A binder for this site on the Methanoculleus hydrogenase maturation protease has to solve a mixed chemical problem. Nonpolar side chains from a helix and its neighbouring strands form a patch to be covered, while arginines, acidic residues and a histidine around it need either water or suitable polar partners.

Target sequence: MFVGVGNRMWGDDGIGSVLLDSIKDHVRHAIDAGITPEEYTGIIKRFDPSVIVFLDAVDWGADPGRITIVEREEVSWVRMGIHKISLEILMEYLQEETGADVFIIGIQPAVVAQSSGLSPESSQAVRHCAGVILSLLDRENL

Starting design, a 76-residue minibinder: PPSFDPDRPRQRPFFVLSFFLMPIDPGDPDANRAELARRKAEYDARVAGVKDPARRARLLQIGDEMQAYVLAEIDQ

This is the structural model for those sequences.
């Protein structure tokens, strides 16, 4: 299950939402959660997922467009906009309630400002990330 | 308190993704190919330690297919 998080109106803070858009038509379960992922806990639990993957902009001081995986216990060590605290609590809650593996695929933002679109670095990273995710899903029949 | 290490070894379903989610520099395809080759070698070394022969064989096949995908991305 994939859950996109972010604000499409704020440049690279839209990374998670745009990445979700790139994969949602090719996966069984996708949620565009925007800036309120905590509102979707009931829906997520109803699907009873074994894996929950959040898609988000994550700032760990890397070069823009770098991609990483952030596990639940690492969330407090990175920066993720104004929704970070709710996402950290939400991930812990969902793991406890569903037993699912919960993690974030994060992309280092370049520009977080009122804007309609991603920076070039973020767009490249989104395309690569979407392609790798979809290629792996085809092999794993997820 | 521990610090965030973006390069720490990943386990479970994160495993495959962590090797193939790599930086791509469109201006330097030779560097991209070298990085992919390095990650694939490291992936194969980790898969060699998988005890279940059926799972090990499947992971090797997935790694070869993912390498081919990323290589095609680099070359486009």
């Amino acid at each position: 299950m994939f859950v996109g998080v972010g604000n499409r109106m704020w440049g690279d803070d839209g990374i998670g939402s745009v990445l979700l858009d790139s994969i949602k038509d090719h996966v069984r379960h996708a949620i565009d959660a925007g800036i309120t992922p905590e509102e979707y806990t009931g829906i997520i639990k109803r699907f009873d997922p074994s894996v929950i993957v959040f898609l988000d902009a994550v700032d760990w001081g890397a070069d823009p467009g770098r991609i990483t995986i952030v596990e639940r216990e690492e969330v407090s060590w990175v920066r993720m906009g104004i929704h970070k605290i709710s996402l950290e609590i939400l991930m812990e809650y969902l793991q406890e309630e569903t037993g699912a593996d919960v993690f974030i695929i994060g992309i280092q933002p370049a520009v977080v400002a009122q804007s309609s679109g991603l920076s070039p670095e973020s767009s490249q990273a989104v395309r690569h990330c979407a392609g790798v995710i979809l290629s792996l899903l085809d092999r794993e029949n997820l | 308190p521990p610090s965030f290490d973006p390069d720490r070894p990943r386990q479970r379903p994160f495993f495959v993704l962590s090797f193939f989610l790599m930086p791509i520099d469109p201006g330097d395809p030779d560097a991209n190919r070298a990085e992919l080759a390095r990650r694939k070698a490291e992936y194969d070394a980790r898969v060699a330690g998988v005890k279940d022969p059926a799972r090990r064989a499947r992971l090797l096949q997935i790694g070869d297919e993912m390498q081919a995908y990323v290589l095609a991305e680099i070359d486009q």

All structures and binding outcomes described here come from computation, and none has been measured. Each mutant is made from the working design, meaning the best binder so far, and compared with it.

## Mutant 1: F14->N

F14, in the binder's first helix, rests against target I69, E71 and F103. Swapped into the working design, F14->N boosts predicted binding and is carried forward. Asparagine still touches target I69 and F103 and adds a hydrogen bond to E71, although binder R8 and R10 lose their salt bridges to that glutamate. An amide probably suits this partly polar edge better than a phenyl ring.

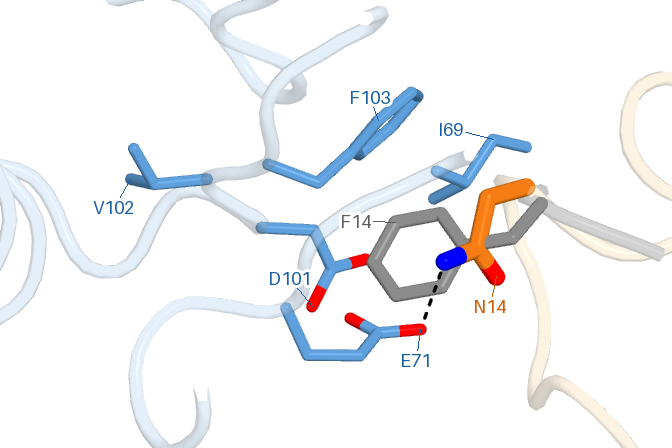
F14->N, with the old side chain gray, the new one orange, and target residues including I69, E71 and F103 blue. Each close-up shows one of several predicted models, with close polar atoms joined by dashes; the text follows the consensus of the predictions, so the two can differ.

## Mutant 2: E73->L

E73, in the binder's third helix, lies against target H128 and hydrogen-bonds to it. Judged against the working design, E73->L confers greatly diminished predicted binding. No reliable bound arrangement emerges, so there are no new contacts to inspect. Leucine's side chain cannot hydrogen-bond to histidine, which may remove an important anchor.

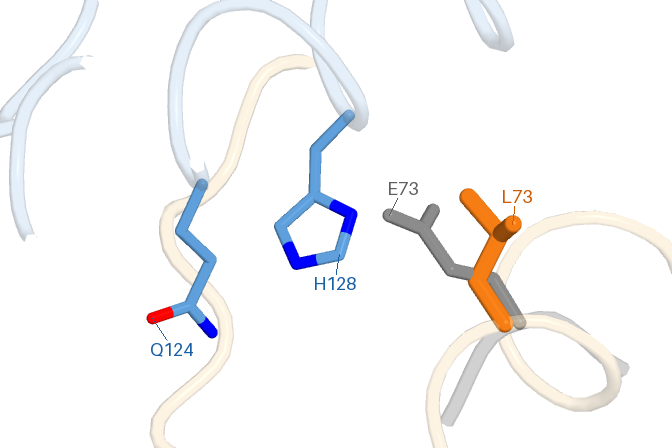
E73->L beside target Q124 and H128.

## Mutant 3: F20->W

F20 ends the binder's first helix and hydrogen-bonds through its backbone to target H128. With F20->W, the binder is predicted to end up binding worse. Tryptophan keeps that bond and reaches target V132, but binder Y69 loses its own contact with V132. The larger ring may crowd its neighbours.

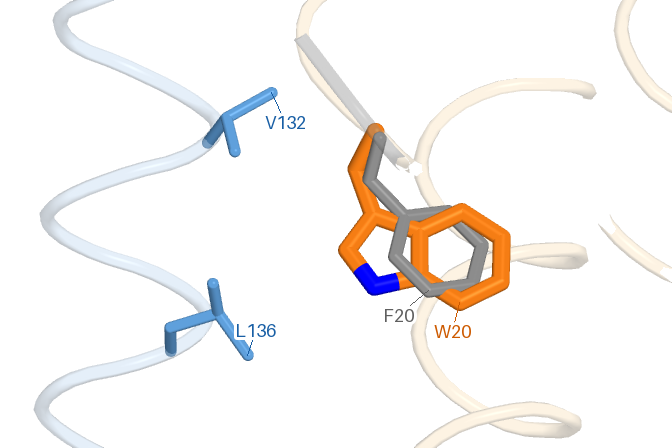
F20->W near target V132 and L136.

## Mutant 4: F20->M

The same phenylalanine, with its backbone bond to target H128, now becomes methionine. The F20->M change is predicted to hurt binding badly, and the binder cannot be placed with confidence. Methionine offers the same backbone groups, so the loss suggests that the ring helps hold this part of the binder in shape.

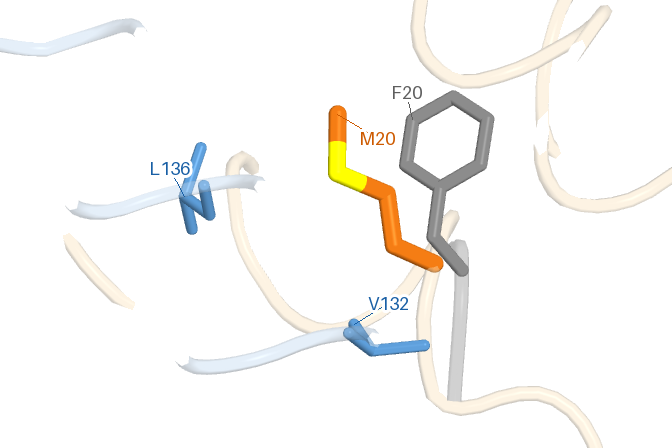
F20->M near target V132 and L136.

## Mutant 5: L17->K and V70->E

Binder L17, in the first helix, sits among target F103, I133 and L136, while V70, in the third, touches target H128. Put into the working design, L17->K and V70->E severely impair modelled binding. The binder docks differently, with K17 forming salt bridges to target E71 and E74 and backbone hydrogen bonds to target T68 and I69. Binder E70 only grazes target H128. The cost of burying lysine in a nonpolar patch could explain the shift, but neither mutation is tested alone.

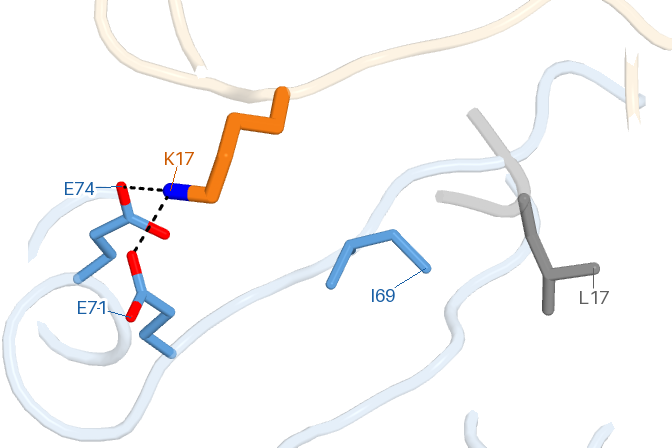
L17->K with target I69, E71 and E74, the old binder overlaid on the new pose.

## Mutant 6: P2->A, F4->I, D5->E and R8->K

In the binder's opening loop, P2 touches target W77, and F4 touches target W60, T68, V70, E74 and V78. Binder D5 brushes target E74, with which binder R8 forms a salt bridge. Relative to the working design, the four mutations confer diminished predicted binding. None of the new residues holds a lasting contact, suggesting that the loop lets go, though no single mutation can be blamed.

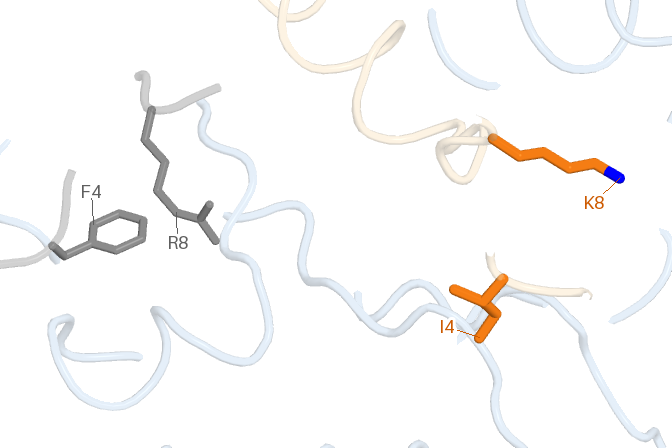
F4->I and R8->K, with the old binder overlaid on the new pose and no target residue near enough to draw.

## Mutant 7: M22->I and P23->L

In the loop after the binder's first helix, M22 bonds through its backbone to target H128, and P23 touches target R66. With M22->I and P23->L, the binder ends up binding better in the prediction, and both are kept. I22 retains the hydrogen bond, while L23 covers target G65 as well as R66. Binder E35 gains a salt bridge to target R66, and binder P26 reaches target Q124. Replacing the rigid proline may let the loop settle closer, but the two mutations' contributions cannot be separated.

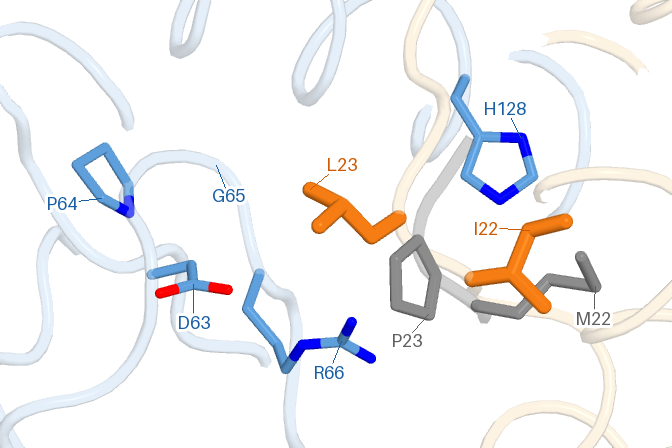
P23->L and M22->I near target G65, R66 and H128.

## Mutant 8: Y69->T

Y69, in the binder's third helix, lies across target G131, V132 and S135. The Y69->T change hurts computed binding. Threonine touches only S135, and the hydrogen bond it makes there apparently does not replace the broad cover that a flat ring gives the target helix.

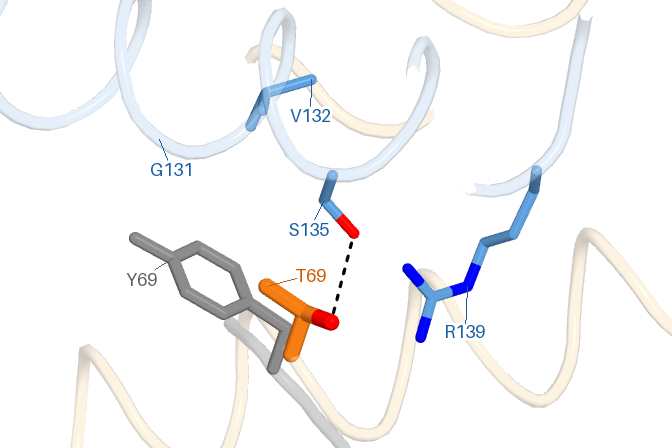
Y69->T facing target G131, V132, S135 and R139.

## Mutant 9: F4->M and M66->R

Binder F4 contacts the patch around target W60 and V78, and M66, in the third helix, meets target V132, S135 and L136. Swapped into the working design, F4->M and M66->R sharply impair predicted binding, leaving no trustworthy model of the complex. Forcing arginine's charge against nonpolar residues is a plausible cause, although losing the phenyl ring may also matter.

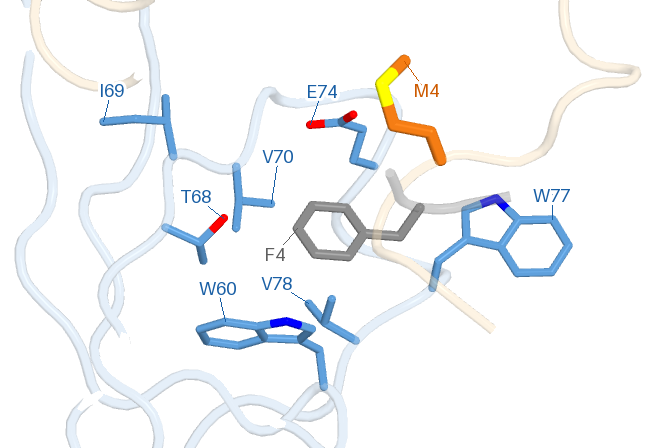
F4->M with target residues including W60, T68, V70, E74 and V78.

## Mutant 10: E73->M

Binder E73, the hydrogen-bond partner of target H128, is replaced by methionine. Judged against the working design, E73->M confers much weaker modelled binding. Methionine still lies against the histidine but makes no hydrogen bond, and binder Y69 slips off target V132. As with leucine, nonpolar bulk seems a poor substitute for the carboxylate.

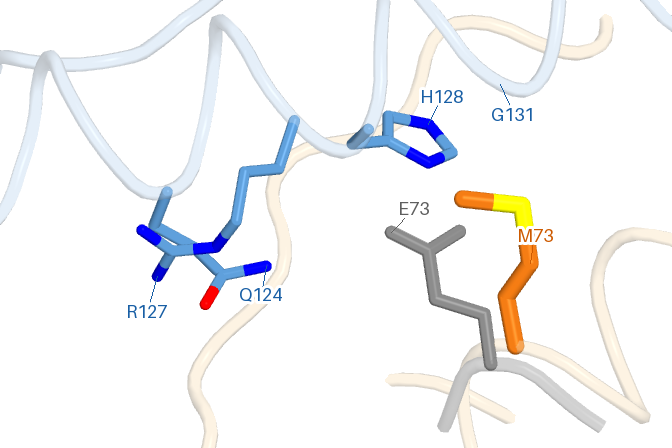
E73->M beside target Q124, R127, H128 and G131.

## Mutant 11: S18->Y

S18, in the binder's first helix, makes only glancing contact with target I69. As for S18->Y, the binder is expected to bind about as well as before, and the working design keeps serine. Tyrosine settles against target I69 and binder R8 pairs with target D101, but binder F4 leaves target W60 and T68. The gains and losses may cancel.

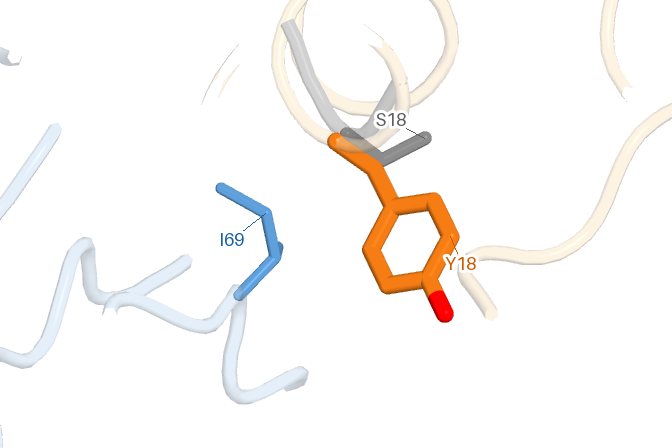
S18->Y next to target I69.

## Mutant 12: F20->L

Binder F20, whose backbone bonds to target H128, becomes leucine. The F20->L change greatly hurts predicted binding. Leucine preserves the bond and touches target V132, while binder M66 loses V132 and binder L17 loses target I133. Taken with tryptophan and methionine, this suggests that an aromatic ring of phenylalanine's size best supports the surrounding packing.

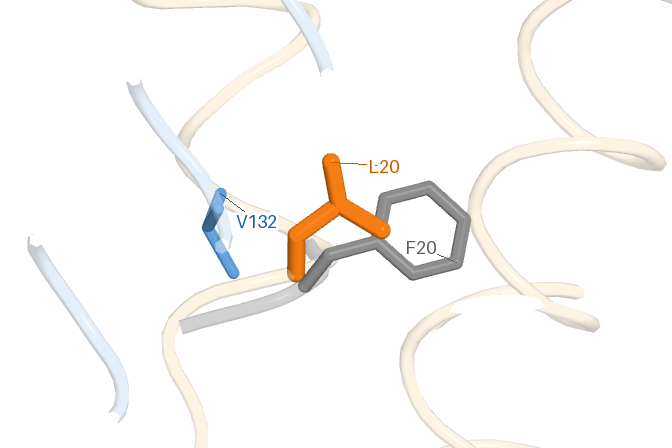
F20->L next to target V132.

## Mutant 13: Q11->K, R12->Q, S18->Y and I62->L

Just before the binder's first helix, Q11 has no stable target partner and R12 forms a salt bridge with target E71. Binder S18 skims target I69, and I62, in the third helix, touches target E140. Introduced together into the working design, the four mutations boost predicted binding, and all are carried forward.

K11 lies along target E140 and hydrogen-bonds to the backbone of target N141, while Q12 gives up the salt bridge. Y18 meets target I69, and L62 fits against target L136 and R139. Since S18->Y is neutral alone, the gain probably involves the other mutations, perhaps through a closer fit around the end of the target's last helix.

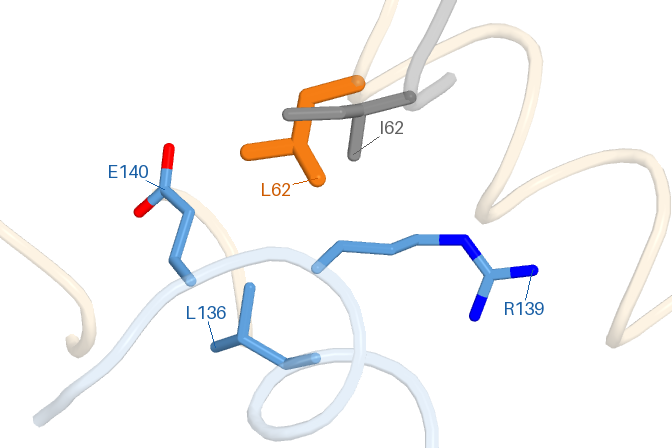
I62->L among target L136, R139 and E140.

## Mutant 14: K11->A and I22->R

Binder K11 engages target E140 and N141, and the backbone of binder I22 bonds to target H128. Compared with the working design, K11->A and I22->R confer far poorer computed binding. A11 scarcely reaches target D101, and R22 only brushes target I67 and H128. Binder F20 also loses its bond to H128. The binder seems to loosen at two separate sites, and either could account for the drop.

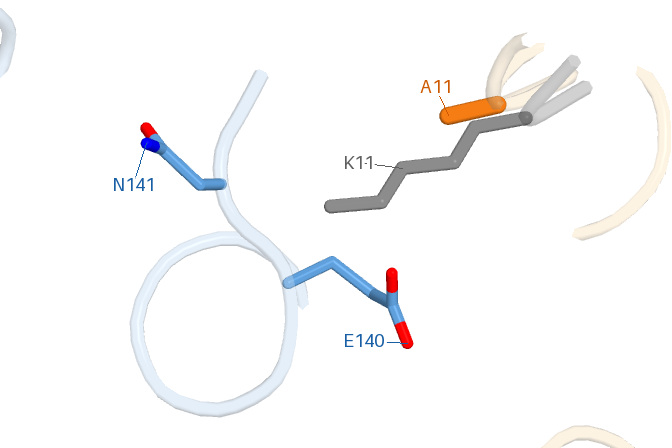
K11->A near target E140 and N141.

## Mutant 15: L62->A

Binder L62 rests on target L136 and R139. With L62->A, the binder is predicted to end up binding far worse. Alanine keeps no consistent target contact, binder K11 loses target E140, and binder L17 loses target V132. A large nonpolar side chain here probably both fills space and steadies the nearby interface.

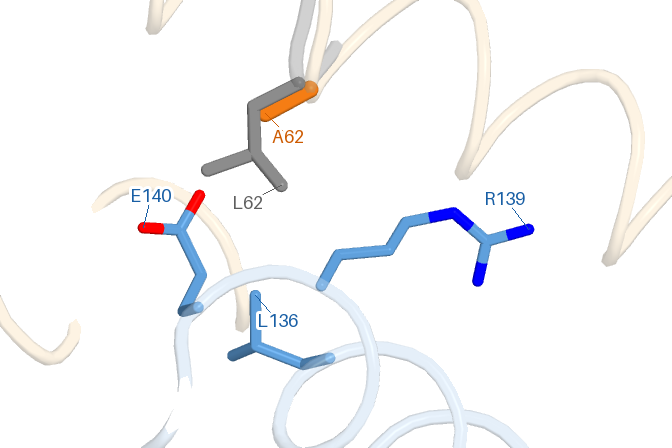
L62->A facing target L136, R139 and E140.

## Mutant 16: E35->D

E35, in the binder's second helix, forms a salt bridge with target R66. The E35->D change hurts modelled binding. Aspartate carries the same charge but hardly reaches the arginine, most likely because it is one methylene shorter.

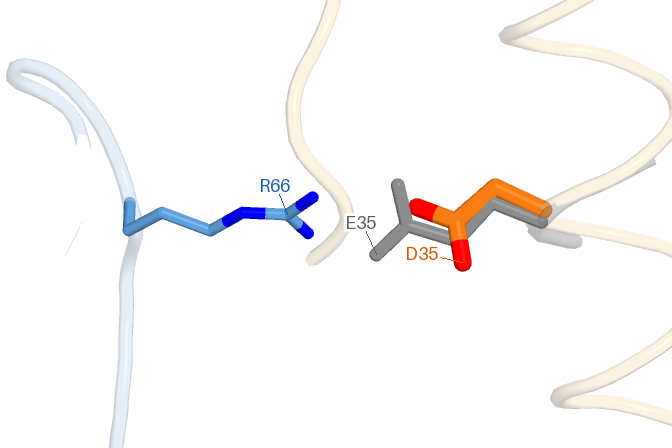
E35->D opposite target R66.

## Mutant 17: R8->K and E73->Q

Binder R8 now pairs with target D101, while binder E73 still hydrogen-bonds to target H128. Swapped into the working design, R8->K and E73->Q strongly impair predicted binding. K8 has no persistent partner, and Q73 keeps a hydrogen bond to the histidine but no longer packs against it. A neutral hydrogen bond may be insufficient at position 73, though the lost salt bridge at position 8 clouds that reading.

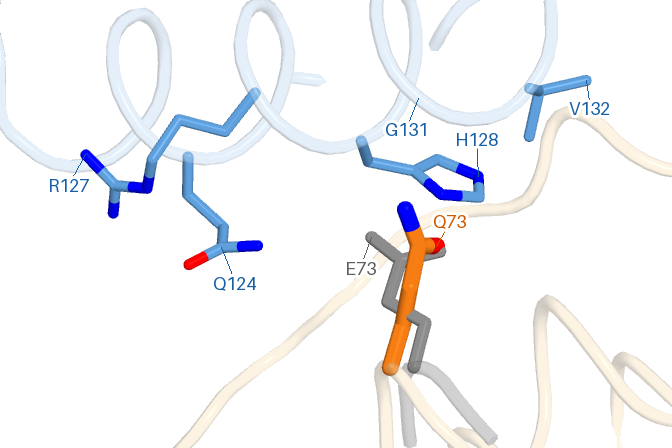
E73->Q with target residues including Q124, R127 and H128.

## Mutant 18: I22->S

Binder I22 contacts target H128 through a backbone hydrogen bond. Judged against the working design, I22->S confers greatly diminished predicted binding. Serine only grazes the histidine, binder F20 loses its bond to it too, and binder L17 and Y18 lose target V132 and I69, respectively. A sizeable nonpolar side chain, whether methionine or isoleucine, may brace the loop so that its backbone faces the histidine.

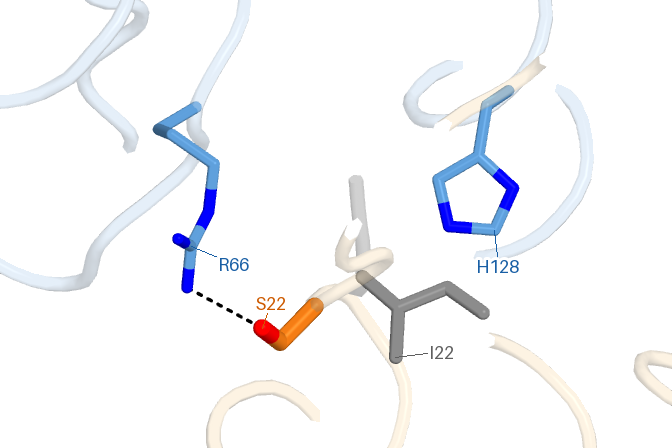
I22->S near target R66 and H128.

## Mutant 19: K11->M, P13->S, E35->K and E73->R

Binder K11 contacts target E140 and N141, and P13, in the first helix, nestles against target V51, F103 and L142. Binder E35 and E73 pair with target R66 and H128, respectively. The combined change is predicted to hurt binding severely, and no dependable complex results. Reversing both charges could set up repulsion, and the other mutations could cost a hydrogen bond and nonpolar packing, but their separate effects are unknown.

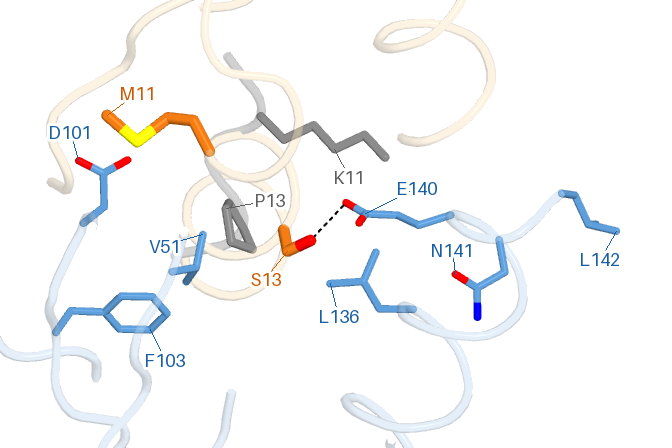
P13->S and K11->M with target residues including V51, F103, E140, N141 and L142.

## The resulting design

The best design overall is mutant 13, which carries Q11->K, R12->Q, F14->N, S18->Y, M22->I, P23->L and I62->L. It is predicted to bind far better than the starting design, and its interface is modelled with confidence.

Final sequence: PPSFDPDRPRKQPNFVLYFFLILIDPGDPDANRAELARRKAEYDARVAGVKDPARRARLLQLGDEMQAYVLAEIDQ

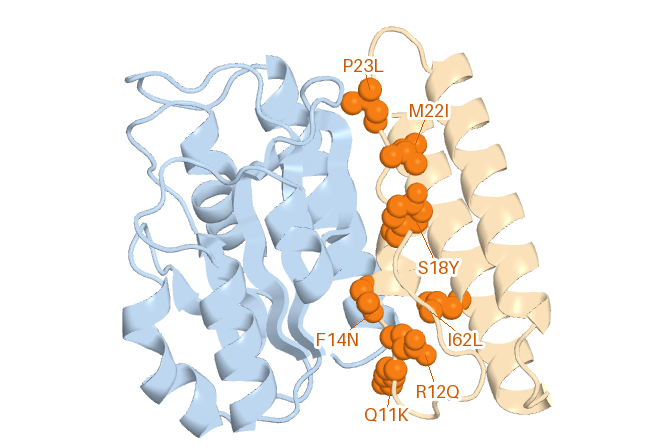
The whole final complex, with the target pale blue, the binder pale orange and side chains that differ from the start as orange spheres.

## What this target wants

The predictions favor a nonpolar centre. Binder P13, V16, L17 and L21 cover a surface that includes target V51, I67, F103, V132, I133 and L136, while binder L62, M66 and Y69 lie along the target helix. Single mutations support a bulky aliphatic residue at position 62 and a broad ring at 69.

They also favor a well-supported set of hydrogen bonds to target H128, made by the side chain of binder E73 and the backbones of F20 and I22. Of the residues tried, glutamate does best at 73, phenylalanine at 20 and a sizeable nonpolar residue at 22. Side chains can matter greatly even where the contact is made by the backbone.

At the rim, the predictions favor polar partners with the right reach: asparagine at binder position 14 for target E71, and glutamate at 35 for target R66. Binder K11 and L23 add contacts there too, though each is tested only alongside other mutations.

The changes to avoid, by these predictions, are removing the carboxylate at binder position 73, replacing F20, and trimming the side chains at 22, 35, 62 or 69. Charges at the nonpolar positions 17, 66 and 70 also look risky, although that evidence comes only from combined mutations.